# Fitting a helical minibinder to the loops of a GAF domain

A methionine on a surface loop of the target, a GAF domain-containing protein, offers a flexible, nonpolar side chain for a binder to gather around. The rest of the site is also mostly loop, with prolines, acidic residues and exposed backbone.

Target sequence: MQKSFELHIKKVESLLRGDKKSALNSLVEYLRSNFRAYSWVGVYLLEGDTLVLNAWSGKKATEHTKIPIGMGLCGLAARTKQTVVVGDVSKDPRYLSCFPETKSEIVVPIIDSNGKVLGEIDIDSEELNAFDQSDKRFLEKVAEKLASFLSS

Starting binder, 72 residues: RAAVLRRYFRMARRLPPAGRRKAERYLRRAEGADHRVFIYYVSKFAMVLWDYGGANAARYVREYYRLKRRVV

Here is the predicted structure of the unmutated complex.
């Protein structure tokens, strides 16, 4: 677990270089391809009060490419500056459904060193309870690296 | 759930004609649907409230969530 975590983080660091759009695309593809339960992976960047989809990987495109900060689990994570983990989205009234197949979701805010929300990592799973404390810890470290890259 | 949908249909009538038609199509698809499909289509309806609600969009979205808590 720790060895695998460190290898994944090293790989993530190597992807977060050069052109920002290309780096974001590489990141979401890497996460989608290397973690079986990560059914759809996206990065939204905050523009004013709107979360704008900048990169994604998964079976289908979402129609929710712009999400107001007041809506969904994505909006909640941005407003609270905290990771949101929902083990069963069908029982959470805050959930904004992009895909009917989604059963669980994790949203991790990307926060710079000044506490400013830059955006978020949004991951949907077709499995119940797909995201545990290991996933949370890993994705929060990914978000830290992403925040440094986006701020550079 | 029928009572919440009746309230959502009433909200749709406050939208401009194009928004109202779009909202009503999604709400009709939510009628009688299983729970996950119901949530999917009322989520689509919520985005229509935001896109077409104008100055009232935030108020409509708050009411949407207030009612949604009664059925989720």
């Amino acid at each position: 677990m720790q060895k695998s975590f460190e290898l994944h983080i090293k790989k993530v660091e190597s992807l977060l270089r050069g052109d920002k759009k290309s780096a974001l695309n590489s990141l979401v593809e890497y996460l989608r391809s290397n973690f079986r339960a990560y059914s759809w992976v996206g990065v939204y960047l905050l523009e004013g009060d709107t979360l704008v989809l900048n990169a994604w990987s998964g079976k289908k495109a979402t129609e929710h490419t712009k999400i107001p900060i007041g809506m969904g689990l994505c909006g909640l994570a941005a407003r609270t500056k905290q990771t949101v983990v929902v083990g069963d989205v069908s029982k959470d009234p805050r959930y904004l459904s992009c895909f009917p197949e989604t059963k669980s979701e994790i949203v991790v805010p990307i926060i710079d060193s000044n506490g400013k929300v830059l955006g978020e990592i949004d991951i949907d799973s077709e499995e119940l309870n797909a995201f545990d404390q290991s996933d949370k810890r890993f994705l929060e470290k990914v978000a830290e690296k992403l925040a440094s890259f986006l701020s550079s | 759930r029928a009572a919440v949908l009746r309230r959502y249909f009433r909200m749709a009538r406050r939208l401009p004609p194009a928004g109202r038609r779009k909202a009503e199509r999604y709400l009709r698809r939510a009628e009688g649907a299983d729970h996950r499909v119901f949530i999917y289509y009322v989520s689509k309806f919520a985005m229509v409230l935001w896109d077409y609600g104008g100055a009232n969009a935030a108020r409509y979205v708050r009411e949407y969530y207030r009612l949604k808590r009664r059925v989720v």

All structures and binding outcomes described here come from computation, not from measurement.

The methionine is target Met71, and the binder reaches it and the neighboring loops with helices 3 and 4. Each step makes one or two replacements in the incumbent, the best design so far, and is judged against it. Replacements carry forward only when the variant becomes the incumbent.

## Helix 4 and the polar edge of helix 3

Step 1 puts isoleucine in place of Val61 and glutamate in place of Tyr65, both in binder helix 4, and the pair falls far behind in the prediction. Isoleucine keeps the valine's contact with target Met71. The tyrosine hydrogen-bonds to the backbone of target Gly72 and lies against Arg94, whereas glutamate only grazes them. Binder Val72 also loses touch with target Asp92. The tyrosine's loss is the likelier cause, though this step cannot separate the replacements.

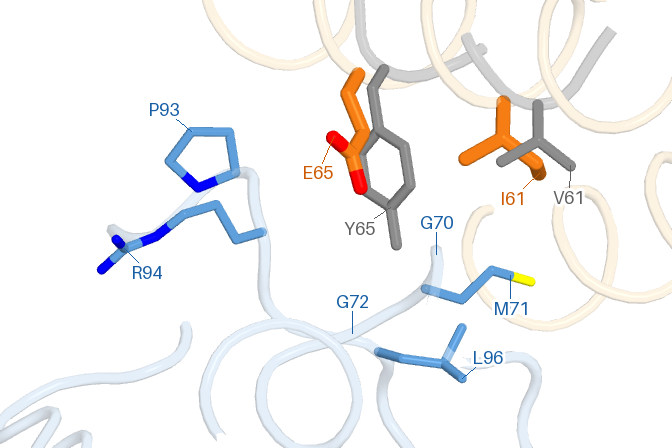
Isoleucine in place of Val61 and glutamate in place of Tyr65, with old side chains gray, new ones orange, and target residues, including Met71, Gly72 and Arg94, blue. In every panel, a dashed line is a polar contact in that particular model; the description keeps to bonds found in a majority of the models.

In step 2, aspartate in place of Lys44 in binder helix 3 underperforms in silico. A salt bridge to target Glu63 gives way to a hydrogen bond with target His64. That is probably a poor trade, since it also leaves a negative charge near the glutamate.

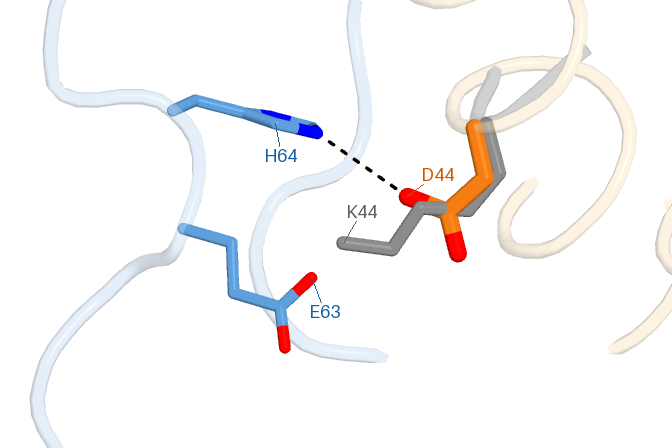
Aspartate in place of Lys44, with target Glu63 and His64.

Step 3, phenylalanine in place of Val72 at the binder's C-terminus, is expected to hurt. Both side chains rest on target Lys91, Asp92 and Pro93, so the contacts do not explain the difference.

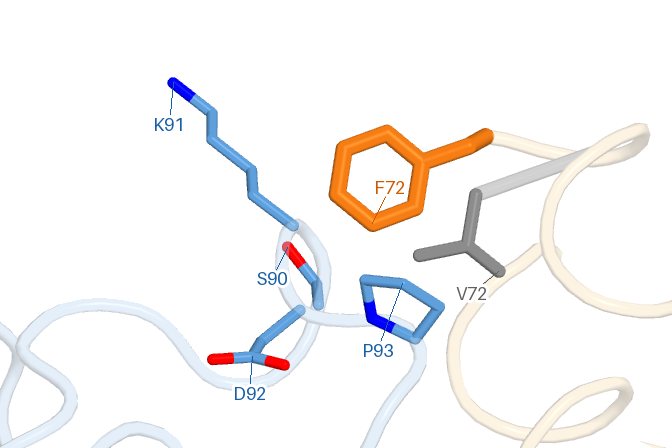
Phenylalanine in place of Val72, with target Lys91, Asp92 and Pro93.

With tyrosine in place of Arg69 in binder helix 4, step 4 comes out behind in the prediction. Either residue touches target Pro93. The arginine may contribute through its charge or its preference for helices, but no lost contact accounts for the result.

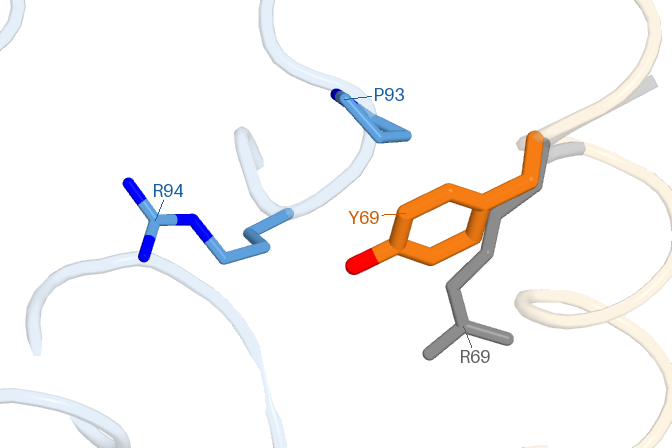
Tyrosine in place of Arg69, with target Pro93 and Arg94.

Step 5 combines glutamate in place of Tyr65 with methionine in place of Lys68, a turn further along helix 4, and underperforms by a wide margin in silico. Glutamate gives up the tyrosine's hold on target Gly72 and Arg94. Methionine still meets target Pro93 but cannot donate the lysine's hydrogen bonds to the backbone of Pro93 and Tyr95. Binder Val72 again parts from target Asp92. Losing backbone bonds at both positions plausibly loosens this helix.

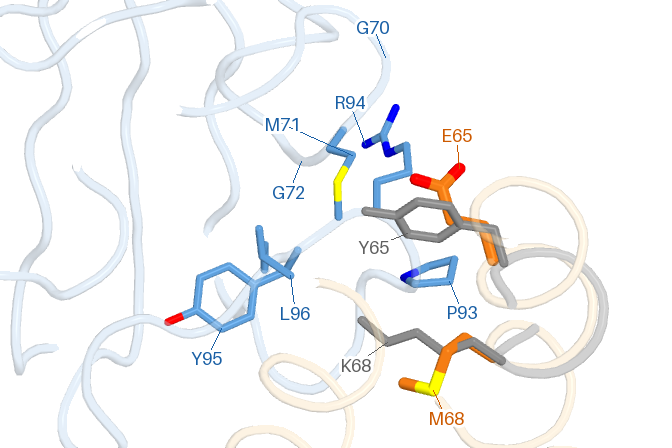
Glutamate in place of Tyr65 and methionine in place of Lys68, with target Gly72, Pro93, Arg94 and Tyr95.

## The nonpolar face of helix 3

Tyrosine in place of binder Ile39, step 6, is expected to hurt greatly. The isoleucine sits against target Ser90 and Tyr95. The new ring adds a hydrogen bond to the Ser90 backbone but loses Tyr95, which suggests that compact nonpolar packing is worth more here than an extra polar contact.

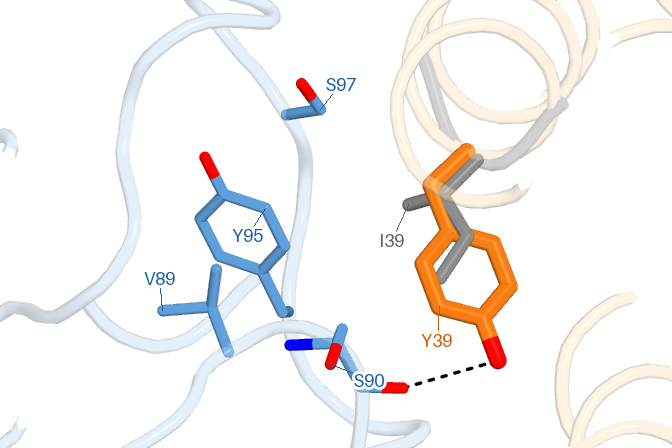
Tyrosine in place of Ile39, with target Ser90 and Tyr95.

Step 7 brings arginine in place of Met47 in helix 3 and alanine in place of Val61 in helix 4, and lands far behind in the prediction. In the incumbent, both residues touch target Met71, and the binder methionine also reaches target His64 and Leu96. The variant cannot be placed reliably on the target. Adding charge to a largely nonpolar patch and shrinking a neighbor could each contribute.

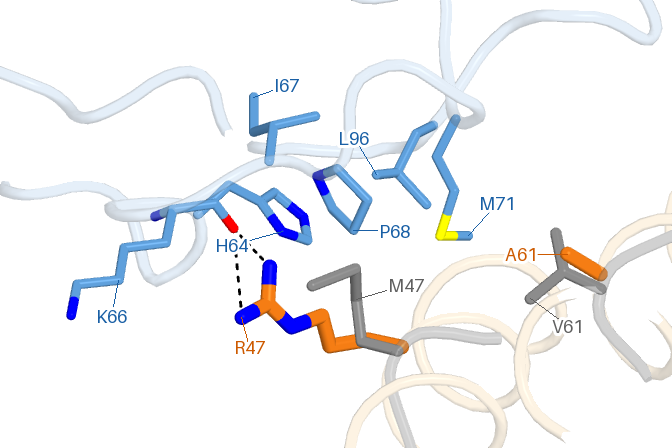
Arginine in place of Met47 and alanine in place of Val61, with target His64, Met71 and Leu96.

## Around target Ser90 and Pro93

Step 8 puts lysine in place of Tyr26 in helix 2 and phenylalanine in place of Lys68, and the variant outperforms the incumbent in silico. Binder position 26 has no lasting contact with the target in either form. Phenylalanine gives up the backbone hydrogen bonds of Lys68 but stays against target Pro93, and aromatic rings generally pair well with proline.

Elsewhere, binder Tyr65 gains a hydrogen bond to the backbone of target Tyr95, while binder His35, Tyr40 and Arg69 lose close packing with target Ser90, Ser97 and Pro93, respectively. Neither replacement can be credited alone. Both carry forward in the new incumbent.

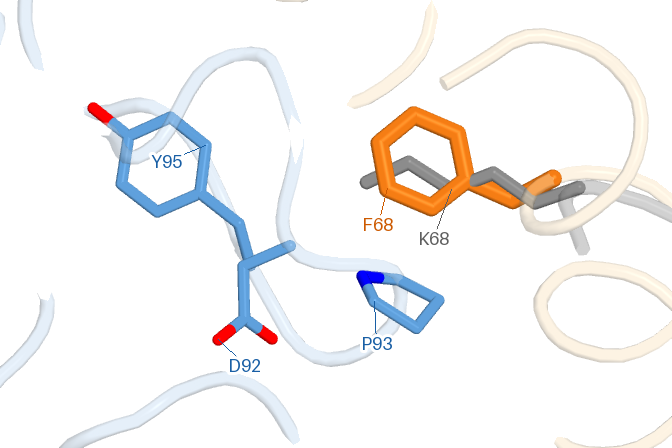
Phenylalanine in place of Lys68, with target Asp92, Pro93 and Tyr95.

In step 9, proline in place of Ala57 and glutamate in place of Tyr65 underperform severely in silico. The alanine makes no steady contact with the target, while the tyrosine now bonds to the backbone of both target Gly72 and Tyr95. No dependable complex emerges for the variant. Proline may distort helix 4, compounding the loss of the tyrosine.

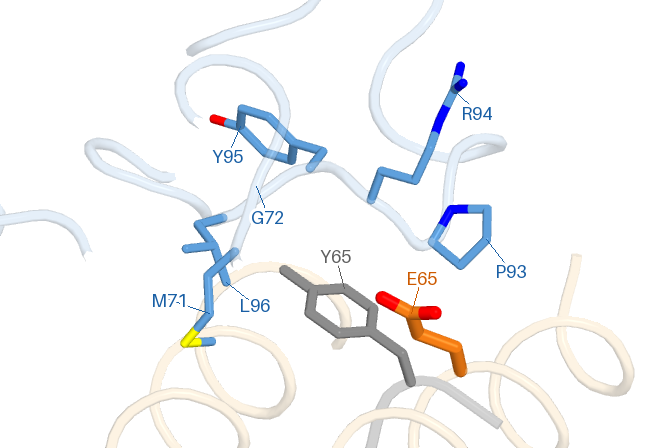
Glutamate in place of Tyr65, with target Gly72, Arg94 and Tyr95.

Leucine in place of binder Val72 leaves step 10 far behind in the prediction. Contacts with target Lys91, Asp92 and Pro93 persist and offer no explanation. Together with the phenylalanine result, this hints that the chain end suits a small side chain.

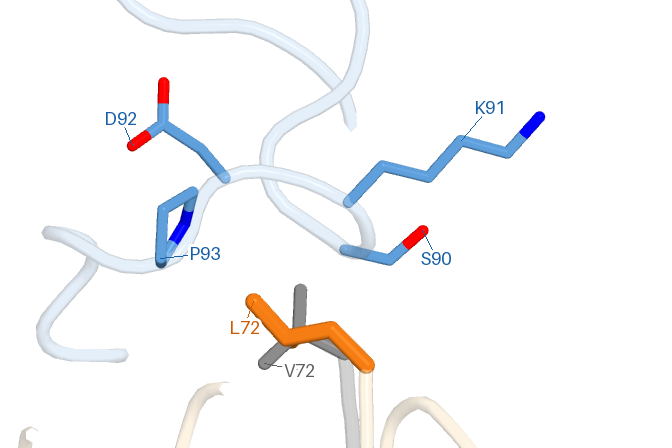
Leucine in place of Val72, with target Lys91, Asp92 and Pro93.

Step 11, asparagine in place of His35 in binder helix 3, is expected to hurt. Histidine hydrogen-bonds to the backbone of target Ser90, which asparagine only brushes, perhaps for lack of reach. The neighboring binder Arg36 also loses its contact with that serine.

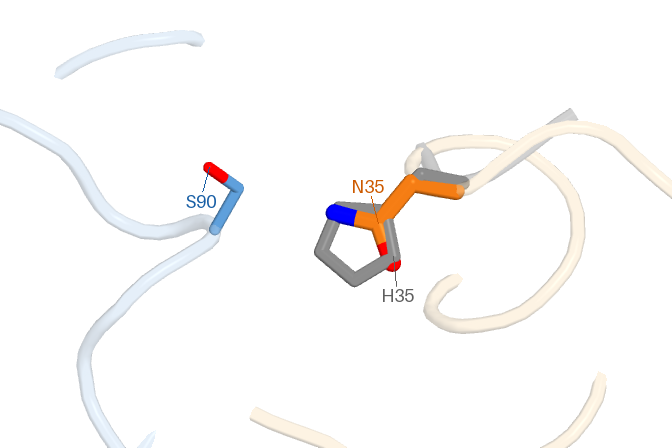
Asparagine in place of His35, with target Ser90.

## The binder face toward target Met71 and Pro93

Step 12 pairs leucine in place of Ala46 in helix 3 with lysine in place of Arg69, and comes out behind in the prediction. Alanine hardly reaches target Met71 and Leu96, whereas leucine settles against Met71. Lysine, like arginine, only skims target Pro93. The added packing brings no net benefit, and the contacts do not show which replacement is responsible.

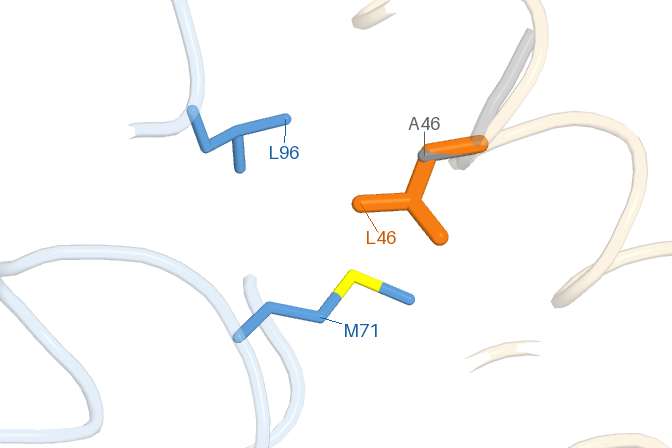
Leucine in place of Ala46, with target Met71 and Leu96.

In step 13, glutamine in place of binder Tyr65 underperforms heavily in silico. The tyrosine links target Gly72, Arg94 and Tyr95, and the variant finds no reliable position on the target. Because glutamine is neutral and can donate hydrogen bonds, the missing ingredient is probably the reach and rigidity of the ring.

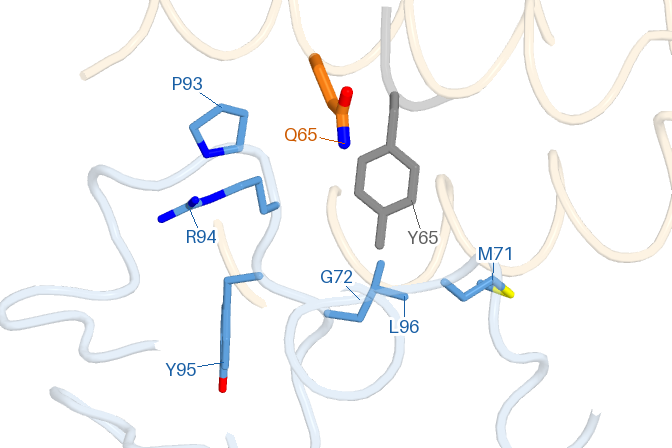
Glutamine in place of Tyr65, with target Gly72, Arg94 and Tyr95.

Methionine in place of binder Arg69, step 14, is expected to hurt a great deal. The arginine makes only a glancing contact with target Pro93, yet the variant's placement becomes uncertain. So faint a contact cannot explain so large an effect.

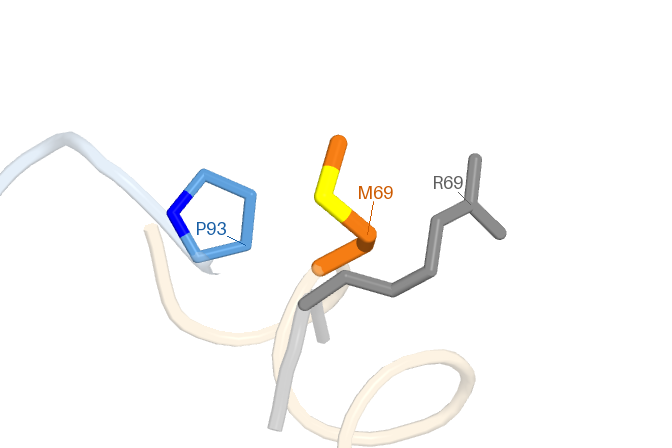
Methionine in place of Arg69, with target Pro93.

## The patch at target Asp88

Step 15 puts threonine in place of Arg36 in binder helix 3 and falls far behind in the prediction. Arginine forms a salt bridge with target Asp88, hydrogen-bonds to the Thr102 backbone, and lies along Ser90 and Lys103. Threonine touches only target Pro100, presumably because it lacks the length and charge for the rest. Binder Tyr65 also loses its bond to target Tyr95.

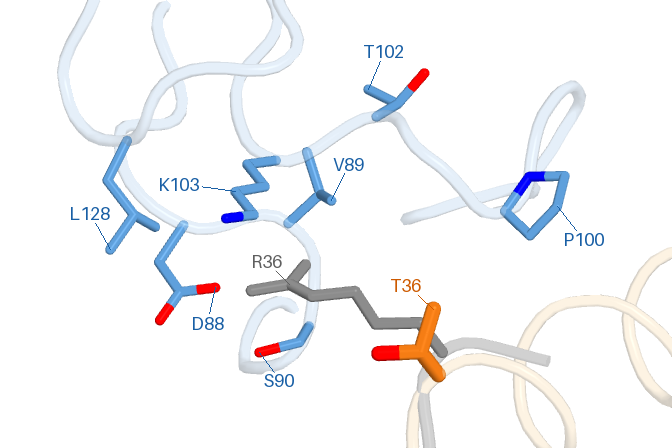
Threonine in place of Arg36, with target Asp88, Ser90, Pro100 and Thr102.

With tyrosine in place of Arg36 and tryptophan in place of Val72, step 16 underperforms sharply in silico. The modelled complex is too uncertain to show new contacts. Tyrosine cannot reproduce the salt bridge to target Asp88, and tryptophan puts bulk where valine meets target Lys91, Asp92 and Pro93. Earlier single replacements make both plausible causes.

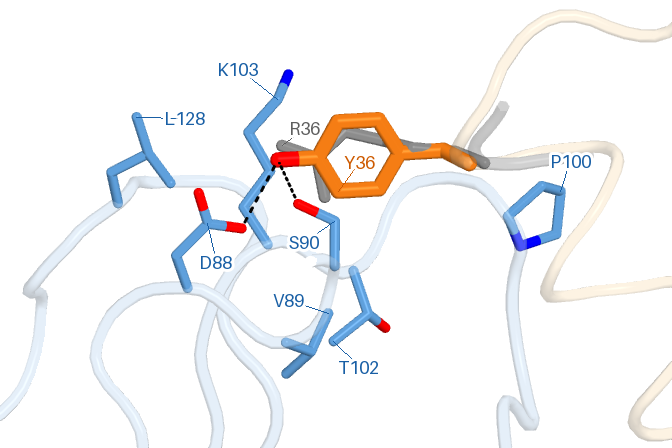
Tyrosine in place of Arg36, with target Asp88, Ser90, Thr102 and Lys103.

## From target Pro68 to Gly72

Step 17, phenylalanine in place of binder Tyr65, comes out far behind in the prediction. The ring still rests on target Arg94, but the hydrogen bonds to the backbone of Gly72 and Tyr95 disappear. Only the hydroxyl is removed, so those bonds appear central to the tyrosine's role.

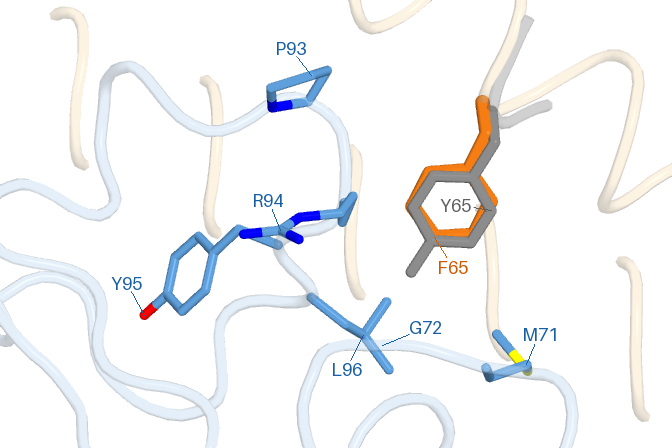
Phenylalanine in place of Tyr65, with target Gly72, Arg94 and Tyr95.

Step 18, valine in place of Trp50 in binder helix 3, comes out ahead in the prediction. Valine keeps the tryptophan's contacts with target Pro68 and Met71, and binder Tyr65 now touches Met71 too. The smaller side chain may let the target loop settle closer to the tyrosine. This variant becomes the incumbent.

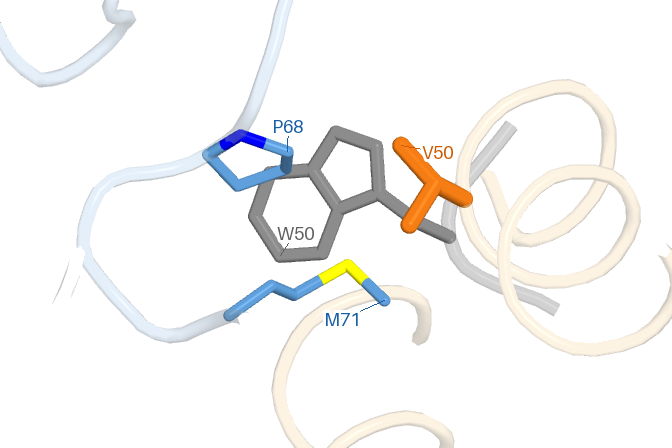
Valine in place of Trp50, with target Pro68 and Met71.

## The whole interface

The best design overall has lysine in place of Tyr26, valine in place of Trp50 and phenylalanine in place of Lys68. It outperforms the starting design in silico, and its interface is predicted with confidence.

Final binder: RAAVLRRYFRMARRLPPAGRRKAERKLRRAEGADHRVFIYYVSKFAMVLVDYGGANAARYVREYYRLFRRVV

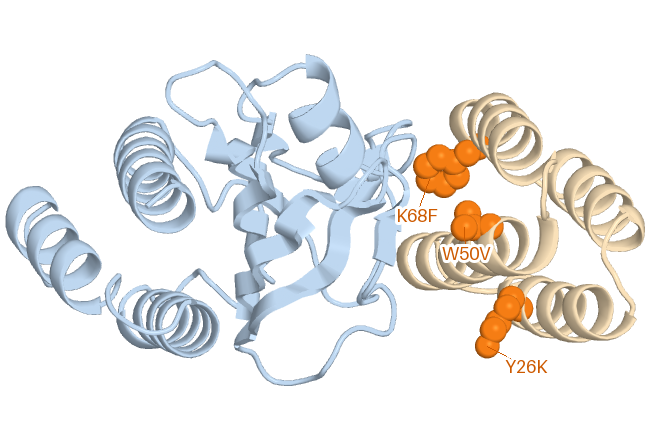
The whole final complex, with the target pale blue, the binder pale orange, and side chains that differ from the start as orange spheres.

The predictions favor two polar anchors on the binder. Position 65 wants tyrosine, whose ring holds a hydroxyl within reach of the backbone of target Gly72 and Tyr95. Position 36 wants a long, positive arginine that spans target Asp88 and Thr102. In support, binder His35 bonds to target Ser90, and binder Lys44 pairs with target Glu63.

Around these anchors, the favored packing comes mostly from nonpolar side chains of modest size. Binder Met47, Val50 and Val61 surround target Met71, binder Ile39 meets target Tyr95, and binder Val72 meets target Pro93. Binder Phe68 also sits on that proline, although it is favored only as tested, together with Lys26. Binder Tyr40 and Ser43 cover the target loop from Leu96 to Pro100, but alternatives there are untested.

The predictions argue against removing the hydroxyl of binder Tyr65, trading Arg36 for a short neutral residue, placing an acid at position 44, or enlarging positions 39 and 72. They also favor keeping binder Arg69, even though it scarcely touches the target.